User: The target is 2-haloalkanoic acid dehalogenase: MITSIVFDVDDTIYDQQAPYRIAVEKCFPDFDMSKINQAYIRFRHYSDVGFPRVMAGEWTTEYFRFWRCKETLLEFGYREIDEATGVHFQEIYEEELENITMLDEMRMTLDFLKEKGVPMGIITNGPTEHQLKKVKKLGLYDYVDPKRVLVSQATGFQKPEKEIFNLAAEQFDMNPATTLYVGDSYDNDVVGAFNGGWHSMWFNHRGRSLKPGIKPVYDVAIDNFEQLFGAVKVLFDLPDNKFIFDVNDKKNPILEMGINNGLMMAAERLLESNMSIDKVVILLRLDKQQEKVLRLKYARNN
The starting minibinder is: MIDLDEMSSEELVELARELARFFSGIPMDDFEYEFMFRFFFRMRKAIRRNNDDDEEFEEEFNEAEDEFFR

Modelled complex:
């Protein structure tokens, strides 16, 4: 039986790409947005490649920020921007970084867990003050006791090192054997949880693939935002501790049924709050069969 | 080219202090913070790998890191 849950923050509680995507949409409306996921990856790459020149004093921070924006856009066939344009992009990007919000599906999940009285925690890699600012901004203290937030800088360890998971289990007063860790990074979150003796859910909404030959060590994997609530609900709402997970079972039929039931329950709650069926279908990304079932169920209640 | 694995613990502490001074008052975005956090982590691992039996270097390093990320 799973008795507690611990979350990553970056790209798990919120969409870490969204500030970049919104800034590109605002500054470069003619950019081919079908390429935005890959552009985000390359923007991160150019950040890693270029920042050492700032550290070496070869570039100003302003030039580096312009340069990574320019190189990313060029790689995807966009026009060469000038420095003033790159500075403006960075200003917009920084504004969007201040406006991050919790994913709707994550808020529904945390609301459910709070209603059930499930103990919750956070493990996040990064600088202490920077990460705690995010925890506060995202409203996570409404769900998580401050003493159950662990930032890697404060410990001298980071994910995926087992030491930070060992410290978290002790500090949070949680049993690893009955704790689920949820994160987007296979290498940091899934492998780290495994090394610490925790169960894990790989929240793989970025659609990353494992290298050939790797045997997965997660208990559950989901590949989009809308699956999150149903998957978590299944793991905590089932009446028995039959969650002796086969770590090689990437798709569990009971889990798939629970995810579908959780989506329909979420849809019902949204309809009861006067959201239109059309908006519910879009928000929860219901497939054609799910949409049909929902419309049939609620046709007589309108 | 700086090879962190060939630096002494004293040199690594001084590098951390220089970085804290150099970037003082310069706001960073998420990817800049991510880069610097990984860099400081590598420096700490190098201090531990040097096996100096002197915990003072790690304490001094942590102080510089705290200053950097303040």
């Amino acid at each position: 039986m799973i008795t507690s849950i611990v979350f990553d923050v970056d790209d798990t509680i919120y969409d870490q790409q969204a500030p970049y995507r919104i800034a590109v949409e605002k500054c470069f409306p003619d950019f081919d947005m079908s390429k935005i996921n890959q552009a985000y990856i390359r923007f991160r790459h150019y950040s890693d490649v270029g920042f050492p020149r700032v550290m070496a004093g070869e570039w100003t921070t302003e030039y580096f920020r312009f340069w990574r924006c320019k190189e990313t856009l060029l790689e995807f066939g966009y026009r060469e921007i000038d420095e003033a344009t790159g500075v403006h992009f960075q200003e917009i990007y920084e504004e969007e970084l201040e406006n991050i919000t919790m994913l709707d599906e994550m808020r529904m999940t945390l609301d459910f867990l709070k209603e059930k009285g499930v103990p919750m925690g956070i493990i996040t890699n990064g600088p202490t003050e920077h990460q705690l600012k995010k925890v506060k901004k995202l409203g996570l203290y409404d769900y998580v006791d401050p003493k159950r937030v662990l930032v890697s800088q404060a410990t001298g360890f980071q994910k995926p090192e087992k030491e930070i998971f060992n410290l978290a289990a002790e500090q949070f007063d949680m049993n690893p054997a009955t704790t689920l860790y949820v994160g987007d990074s296979y290498d940091n979150d899934v492998v780290g949880a495994f090394n610490g003796g925790w169960h894990s859910m790989w929240f793989n909404h970025r659609g990353r693939s494992l290298k050939p030959g790797i045997k997965p060590v997660y208990d559950v994997a989901i590949d989009n935002f809308e699956q999150l609530f149903g998957a978590v609900k299944v793991l905590f709402d089932l009446p028995d501790n039959k969650f002796i997970f086969d770590v090689n079972d990437k798709k569990n039929p009971i889990l798939e049924m629970g995810i579908n039931n959780g989506l329909m329950m979420a849809a019902e709650r949204l309809l009861e709050s006067n959201m239109s069926i059309d908006k519910v279908v879009i928000l929860l990304r219901l497939d054609k069969q799910q949409e049909k079932v929902l419309r049939l169920k609620y046709a007589r209640n309108n | 080219m700086i090879d962190l694995d060939e630096m002494s613990s004293e040199e690594l502490v001084e590098l951390a202090r220089e970085l804290a001074r150099f970037f003082s008052g310069i706001p960073m975005d998420d990817f800049e913070y991510e880069f610097m956090f990984r860099f400081f982590f590598r420096m700490r691992k190098a201090i531990r790998r040097n096996n100096d039996d002197d915990e003072e270097f790690e304490e001094e390093f942590n102080e510089a890191e705290d200053e950097f990320f303040r």
Where do they meet?

Model: The binder's second helix makes most of the contacts. The target offers a hydrophobic patch at Phe51, Val54 and Met55, charged residues including Arg44, Asp48, Arg65 and Arg68, and loops around Pro127 and Gln158. All structures and binding changes here are computed predictions, not observations.

User: If we swap the binder's Phe41 to Tyr and Arg48 to Met, does it hold on differently?

Model: Yes, it is predicted to lose much of its hold. Phe41 packs against target Phe157, Gln158 and Glu161, and Arg48 hydrogen-bonds to target Gly156's backbone. Neither replacement keeps a steady contact, and the binder sits differently. Either swap could be responsible.

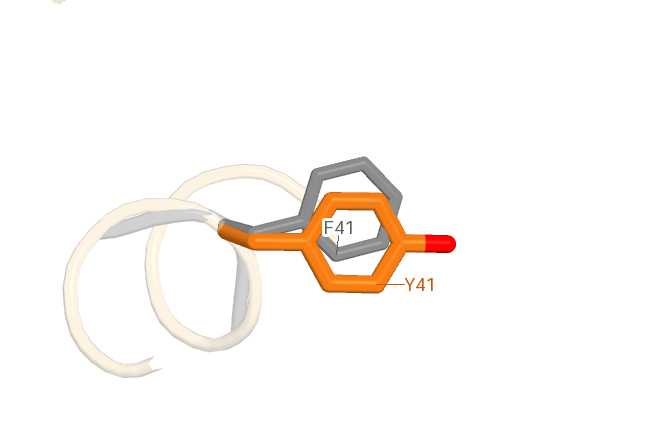
Phe41 to Tyr, with the old binder overlaid on the new pose and no target residue near enough to draw; close-ups show old side chains gray, new ones orange and target residues blue. Throughout, dashed lines are the polar contacts of just the one model drawn; the discussion ignores those that don't recur across predictions.

User: Does Phe41 to Arg sacrifice binding strength?

Model: Yes, heavily in the prediction, which finds no reliable placement. A flexible, charged chain probably cannot replace a flat ring against the target's Phe157 loop, even with Glu161 nearby.

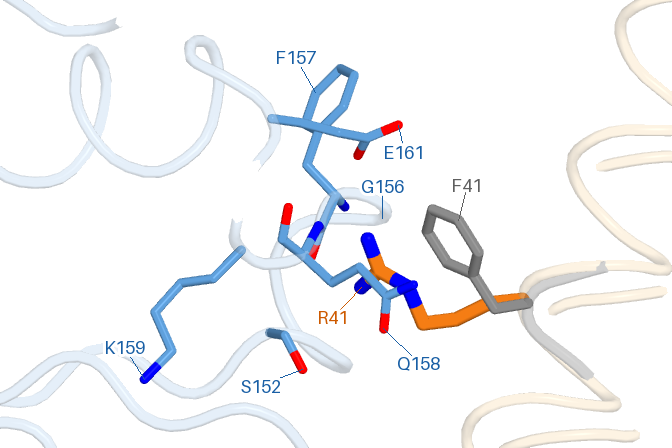
Phe41 to Arg, overlaid on the earlier pose near target Phe157, Gln158 and Glu161.

User: Rate Phe35 to Gly as positive, negative or null for affinity.

Model: Strongly negative, as modelled. Phe35 rests against target Asp48, Phe51, Pro52 and Met55. Glycine removes that ring and may loosen the helix, which could explain why no dependable pose remains.

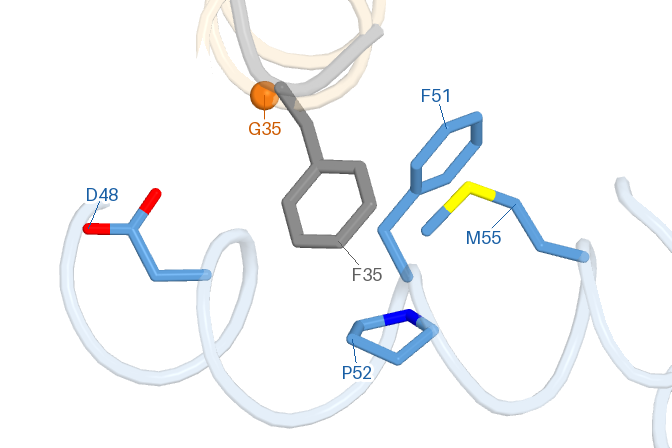
Phe35 to Gly, with target Asp48, Phe51, Pro52 and Met55.

User: Is binding enhanced by Arg38 to Tyr with Phe69 to Leu?

Model: No, predicted binding is greatly diminished, and the placement becomes uncertain. Tyrosine cannot reproduce Arg38's salt bridge to target Asp48, while leucine replaces a ring lying against target Pro127 and Gln153. Their effects cannot be separated.

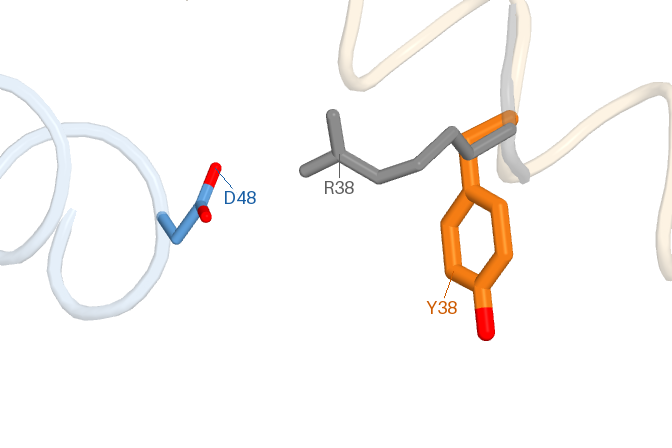
Arg38 to Tyr, overlaid on the earlier pose beside target Asp48.

User: With Met28 to Leu and Glu32 to Lys, does the hold change?

Model: Yes, the modelled hold is far weaker, with no settled pose. Met28 only grazes the target, whereas Glu32 lies against target Phe51 and Phe64 and forms a salt bridge with target Arg65. Charge repulsion is a plausible cause, though untested alone.

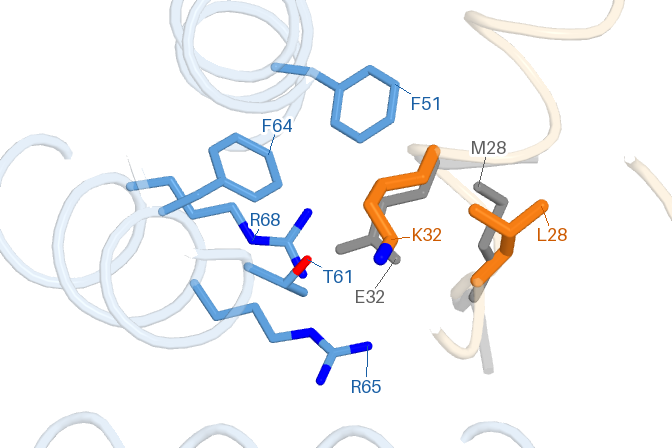
Glu32 to Lys and Met28 to Leu, near target Phe51, Phe64 and Arg65.

User: Does Phe41 to His with Arg44 to Leu cost strength?

Model: Yes, a great deal of predicted strength. The candidate finds no convincing position. Histidine puts a smaller, polar ring where Phe41 meets the target's Phe157 loop, and binder Arg44 only brushes target Gly156. This pair cannot show which swap matters.

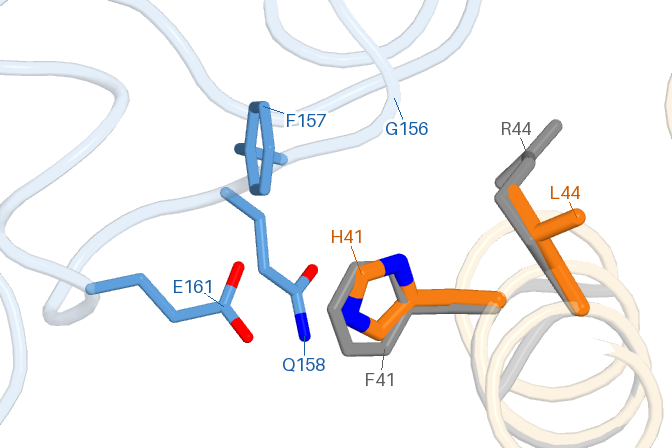
Phe41 to His and Arg44 to Leu, overlaid on the earlier pose near target Gly156, Phe157 and Gln158.

User: How do you rate Glu32 to Ala with Phe37 to Leu?

Model: Most likely very negative for predicted affinity, with the pose unresolved. Alanine cannot pair with target Arg65, and leucine replaces a ring nestled among target Gly126, Pro127, Ser152, Gln153 and Gln158. Either could contribute.

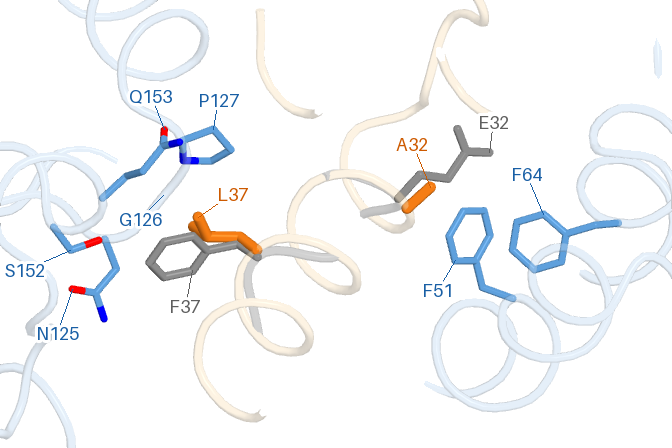
Phe37 to Leu and Glu32 to Ala, overlaid on the earlier pose near target Phe51, Phe64, Pro127 and Gln153.

User: Is binding enhanced by Ile26 to Gln?

Model: Yes, predicted binding improves, and this candidate becomes the incumbent. Ile26, in a binder loop, hardly reaches target Thr61, while glutamine hydrogen-bonds to it. An amide likely suits that hydroxyl-bearing neighbor better than a hydrocarbon does.

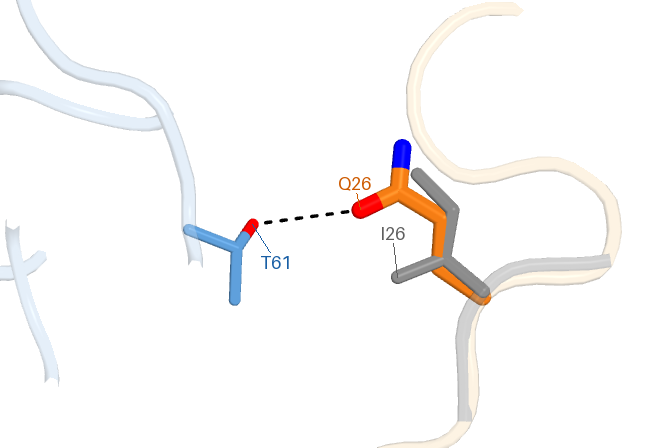
Ile26 to Gln, beside target Thr61.

User: Does the hold change with Leu19 to Trp, Phe37 to Leu and Phe41 to Thr?

Model: Yes, it is expected to be far weaker than the incumbent's, and no trustworthy pose emerges. Tryptophan adds bulk where Leu19, in the first helix, meets target Met55. The other swaps remove rings from the target's Pro127 and Gln158 loops. No single cause stands out.

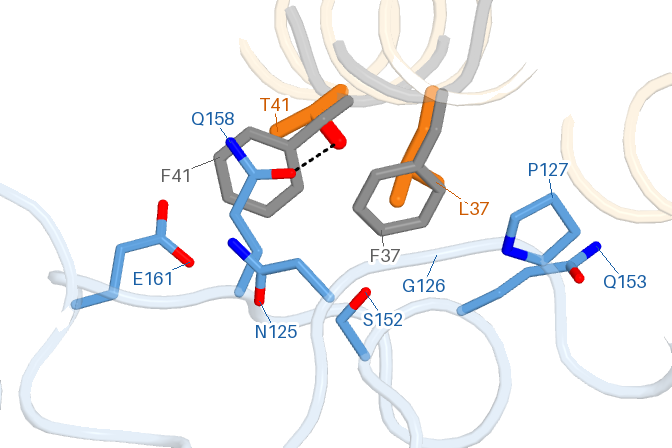
Phe37 to Leu and Phe41 to Thr, near target Pro127, Gln153, Gln158 and Glu161.

User: Do Phe22 to Lys, Tyr33 to Lys and Phe37 to Ser sacrifice strength?

Model: No, computed strength improves, and all three join Gln26 in the incumbent. Position 22 trades packing against target Val54 for a hydrogen bond to target Met55's backbone. Lys33 gives up tyrosine's contact with target Pro127, but stays against target His130 and hydrogen-bonds to it. Ser37 keeps only the Pro127 contact, so a ring there is evidently dispensable in this combination.

Elsewhere, binder Arg44, Arg48 and Glu65 gain contacts with target Gly156, Phe157 and Gln153 respectively, and binder Asp30 no longer crowds the similarly charged target Asp10. The credit belongs to the set.

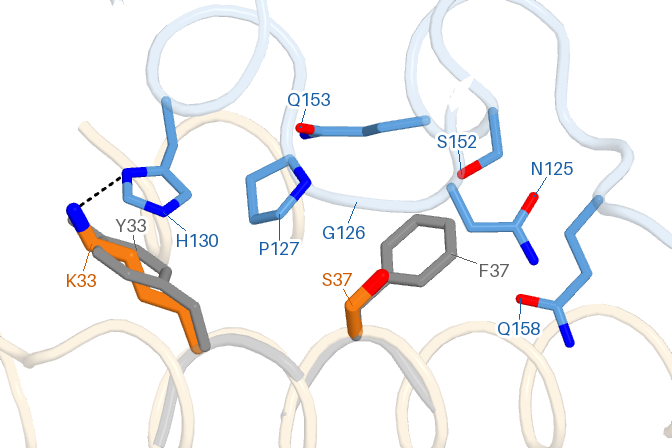
Phe37 to Ser and Tyr33 to Lys, near target Pro127, His130 and Gln153.

User: Rate Arg44 to Lys with Phe69 to His.

Model: Negative for predicted affinity. Lys44 scarcely reaches target Gly156, and binder Arg48 loses its packing against target Phe157. His69, in the third helix, still meets target Pro127. Looser contact with the Gly156 loop may explain the drop, but neither swap is isolated.

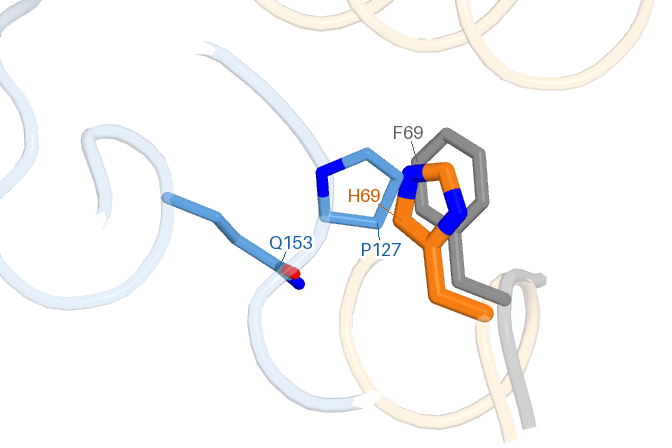
Phe69 to His, beside target Pro127 and Gln153.

User: Is binding enhanced by Phe41 to His alone?

Model: No, predicted binding is essentially unaltered, so the incumbent stays. Histidine keeps the contacts with target Gln158 and Glu161, adds packing against target Phe157 and hydrogen-bonds to Glu161. Binder Arg48 loses its own Phe157 contact, perhaps offsetting those gains. This casts suspicion on Leu44 in the earlier pairing, although the surrounding sequence has since changed.

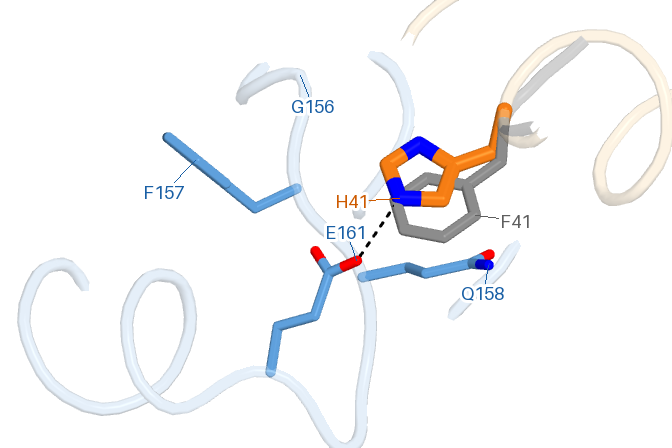
Phe41 to His, with target Gly156, Phe157, Gln158 and Glu161.

User: With Phe39 to Tyr and Phe69 to Leu, does it hold on differently?

Model: Yes, the predicted hold falls sharply and the placement is unclear. Tyrosine adds a hydroxyl where Phe39 meets the greasy target Met55, and leucine removes the ring against target Pro127. Both candidates carrying Leu69 fare badly, but each has a second swap.

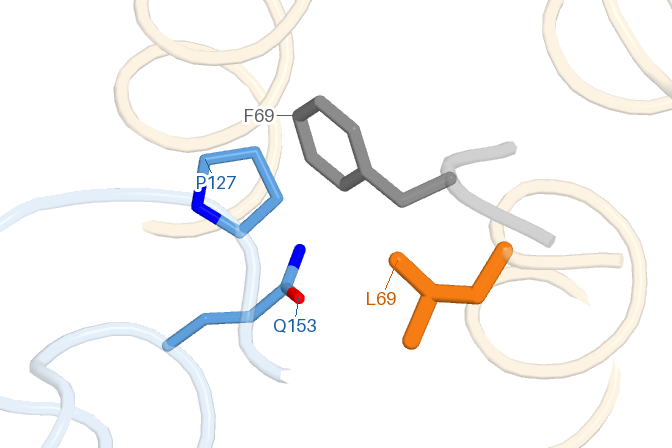
Phe69 to Leu, beside target Pro127 and Gln153.

User: Do Asp30 to Gln, Phe31 to Asp and Phe35 to Lys cost strength?

Model: Yes, a large loss is predicted, with no credible pose. Asp30 contacts target Leu97 and His130 and forms a salt bridge with Lys134 that glutamine cannot. Phe31 lies against target Tyr40, Phe43, Arg44 and Tyr93. Lys35 replaces the ring on the hydrophobic patch with a charge, a suspect given the glycine result.

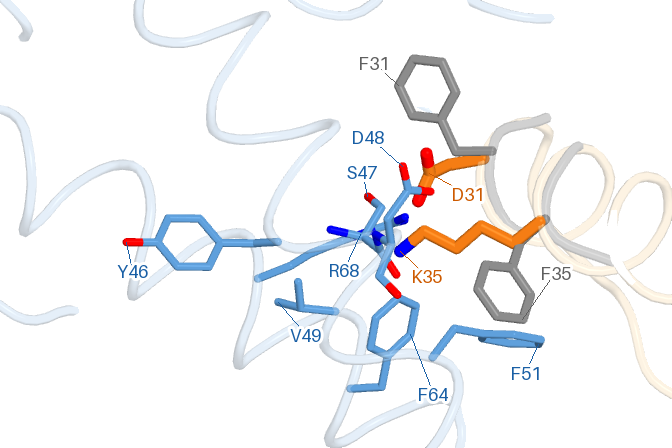
Phe35 to Lys and Phe31 to Asp, overlaid on the earlier pose near target Asp48, Phe51 and Arg68.

User: Rate Met1 to Leu with Phe31 to Asp.

Model: Positive for predicted affinity, making this the incumbent. Leu1 drops methionine's contact with target Pro52. Asp31 gives up much of the ring's packing, but forms salt bridges with target Arg44 and Arg68 and hydrogen-bonds to target Tyr93. This apparently outweighs losing binder Asp30's hydrogen bond to target His130 and binder Glu32's bridge to target Arg68, and having binder Glu34 near the acidic target Asp10.

Asp31 is the likelier contributor, though not isolated. The previous candidate's loss therefore probably involves Gln30 or Lys35.

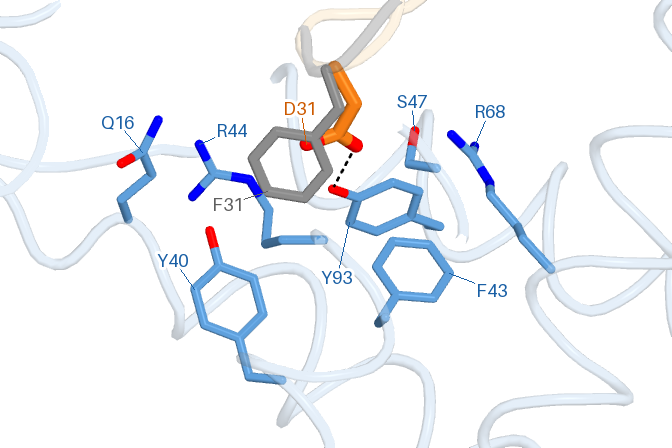
Phe31 to Asp, with target Tyr40, Phe43, Arg44, Arg68 and Tyr93.

User: Which design is best overall?

Model: This incumbent, predicted to bind far better than the start, with a confidently modelled interface: LIDLDEMSSEELVELARELARKFSGQPMDDDEKEFMSRFFFRMRKAIRRNNDDDEEFEEEFNEAEDEFFR

It carries Leu1, Lys22, Gln26, Asp31, Lys33 and Ser37, although Gln26's hydrogen bond to target Thr61 no longer appears.

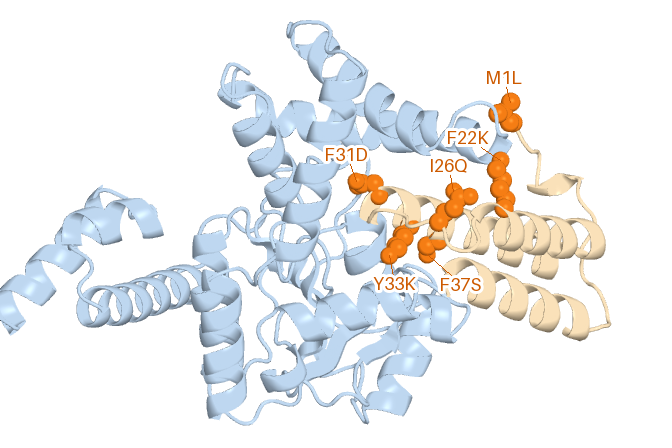
The final complex, target pale blue and binder pale orange, with changed side chains as orange spheres.

User: What does this target want from a binder?

Model: The predictions favor hydrophobic cover for target Phe51, Val54 and Met55, supplied by binder Phe35 with Leu19, Phe23, Met36 and Phe39. They also favor a ring, phenylalanine or histidine, at binder position 41 against the target's Gln158 loop. Glycine at 35 and arginine at 41 are each damaging alone.

Acids at binder positions 29 to 32 complement target Arg44, Arg65, Arg68 and Lys134, while binder Arg38 pairs with target Asp48. Polar side chains suit binder positions 22, 26, 33 and 37, with 26 the only one tested alone.

On weaker evidence from combined swaps, the predictions favor keeping binder Arg44 and Arg48 by the target's Gly156 loop and Phe69 against target Pro127, and avoiding the loss of charge at binder Asp30, Glu32 or Arg38.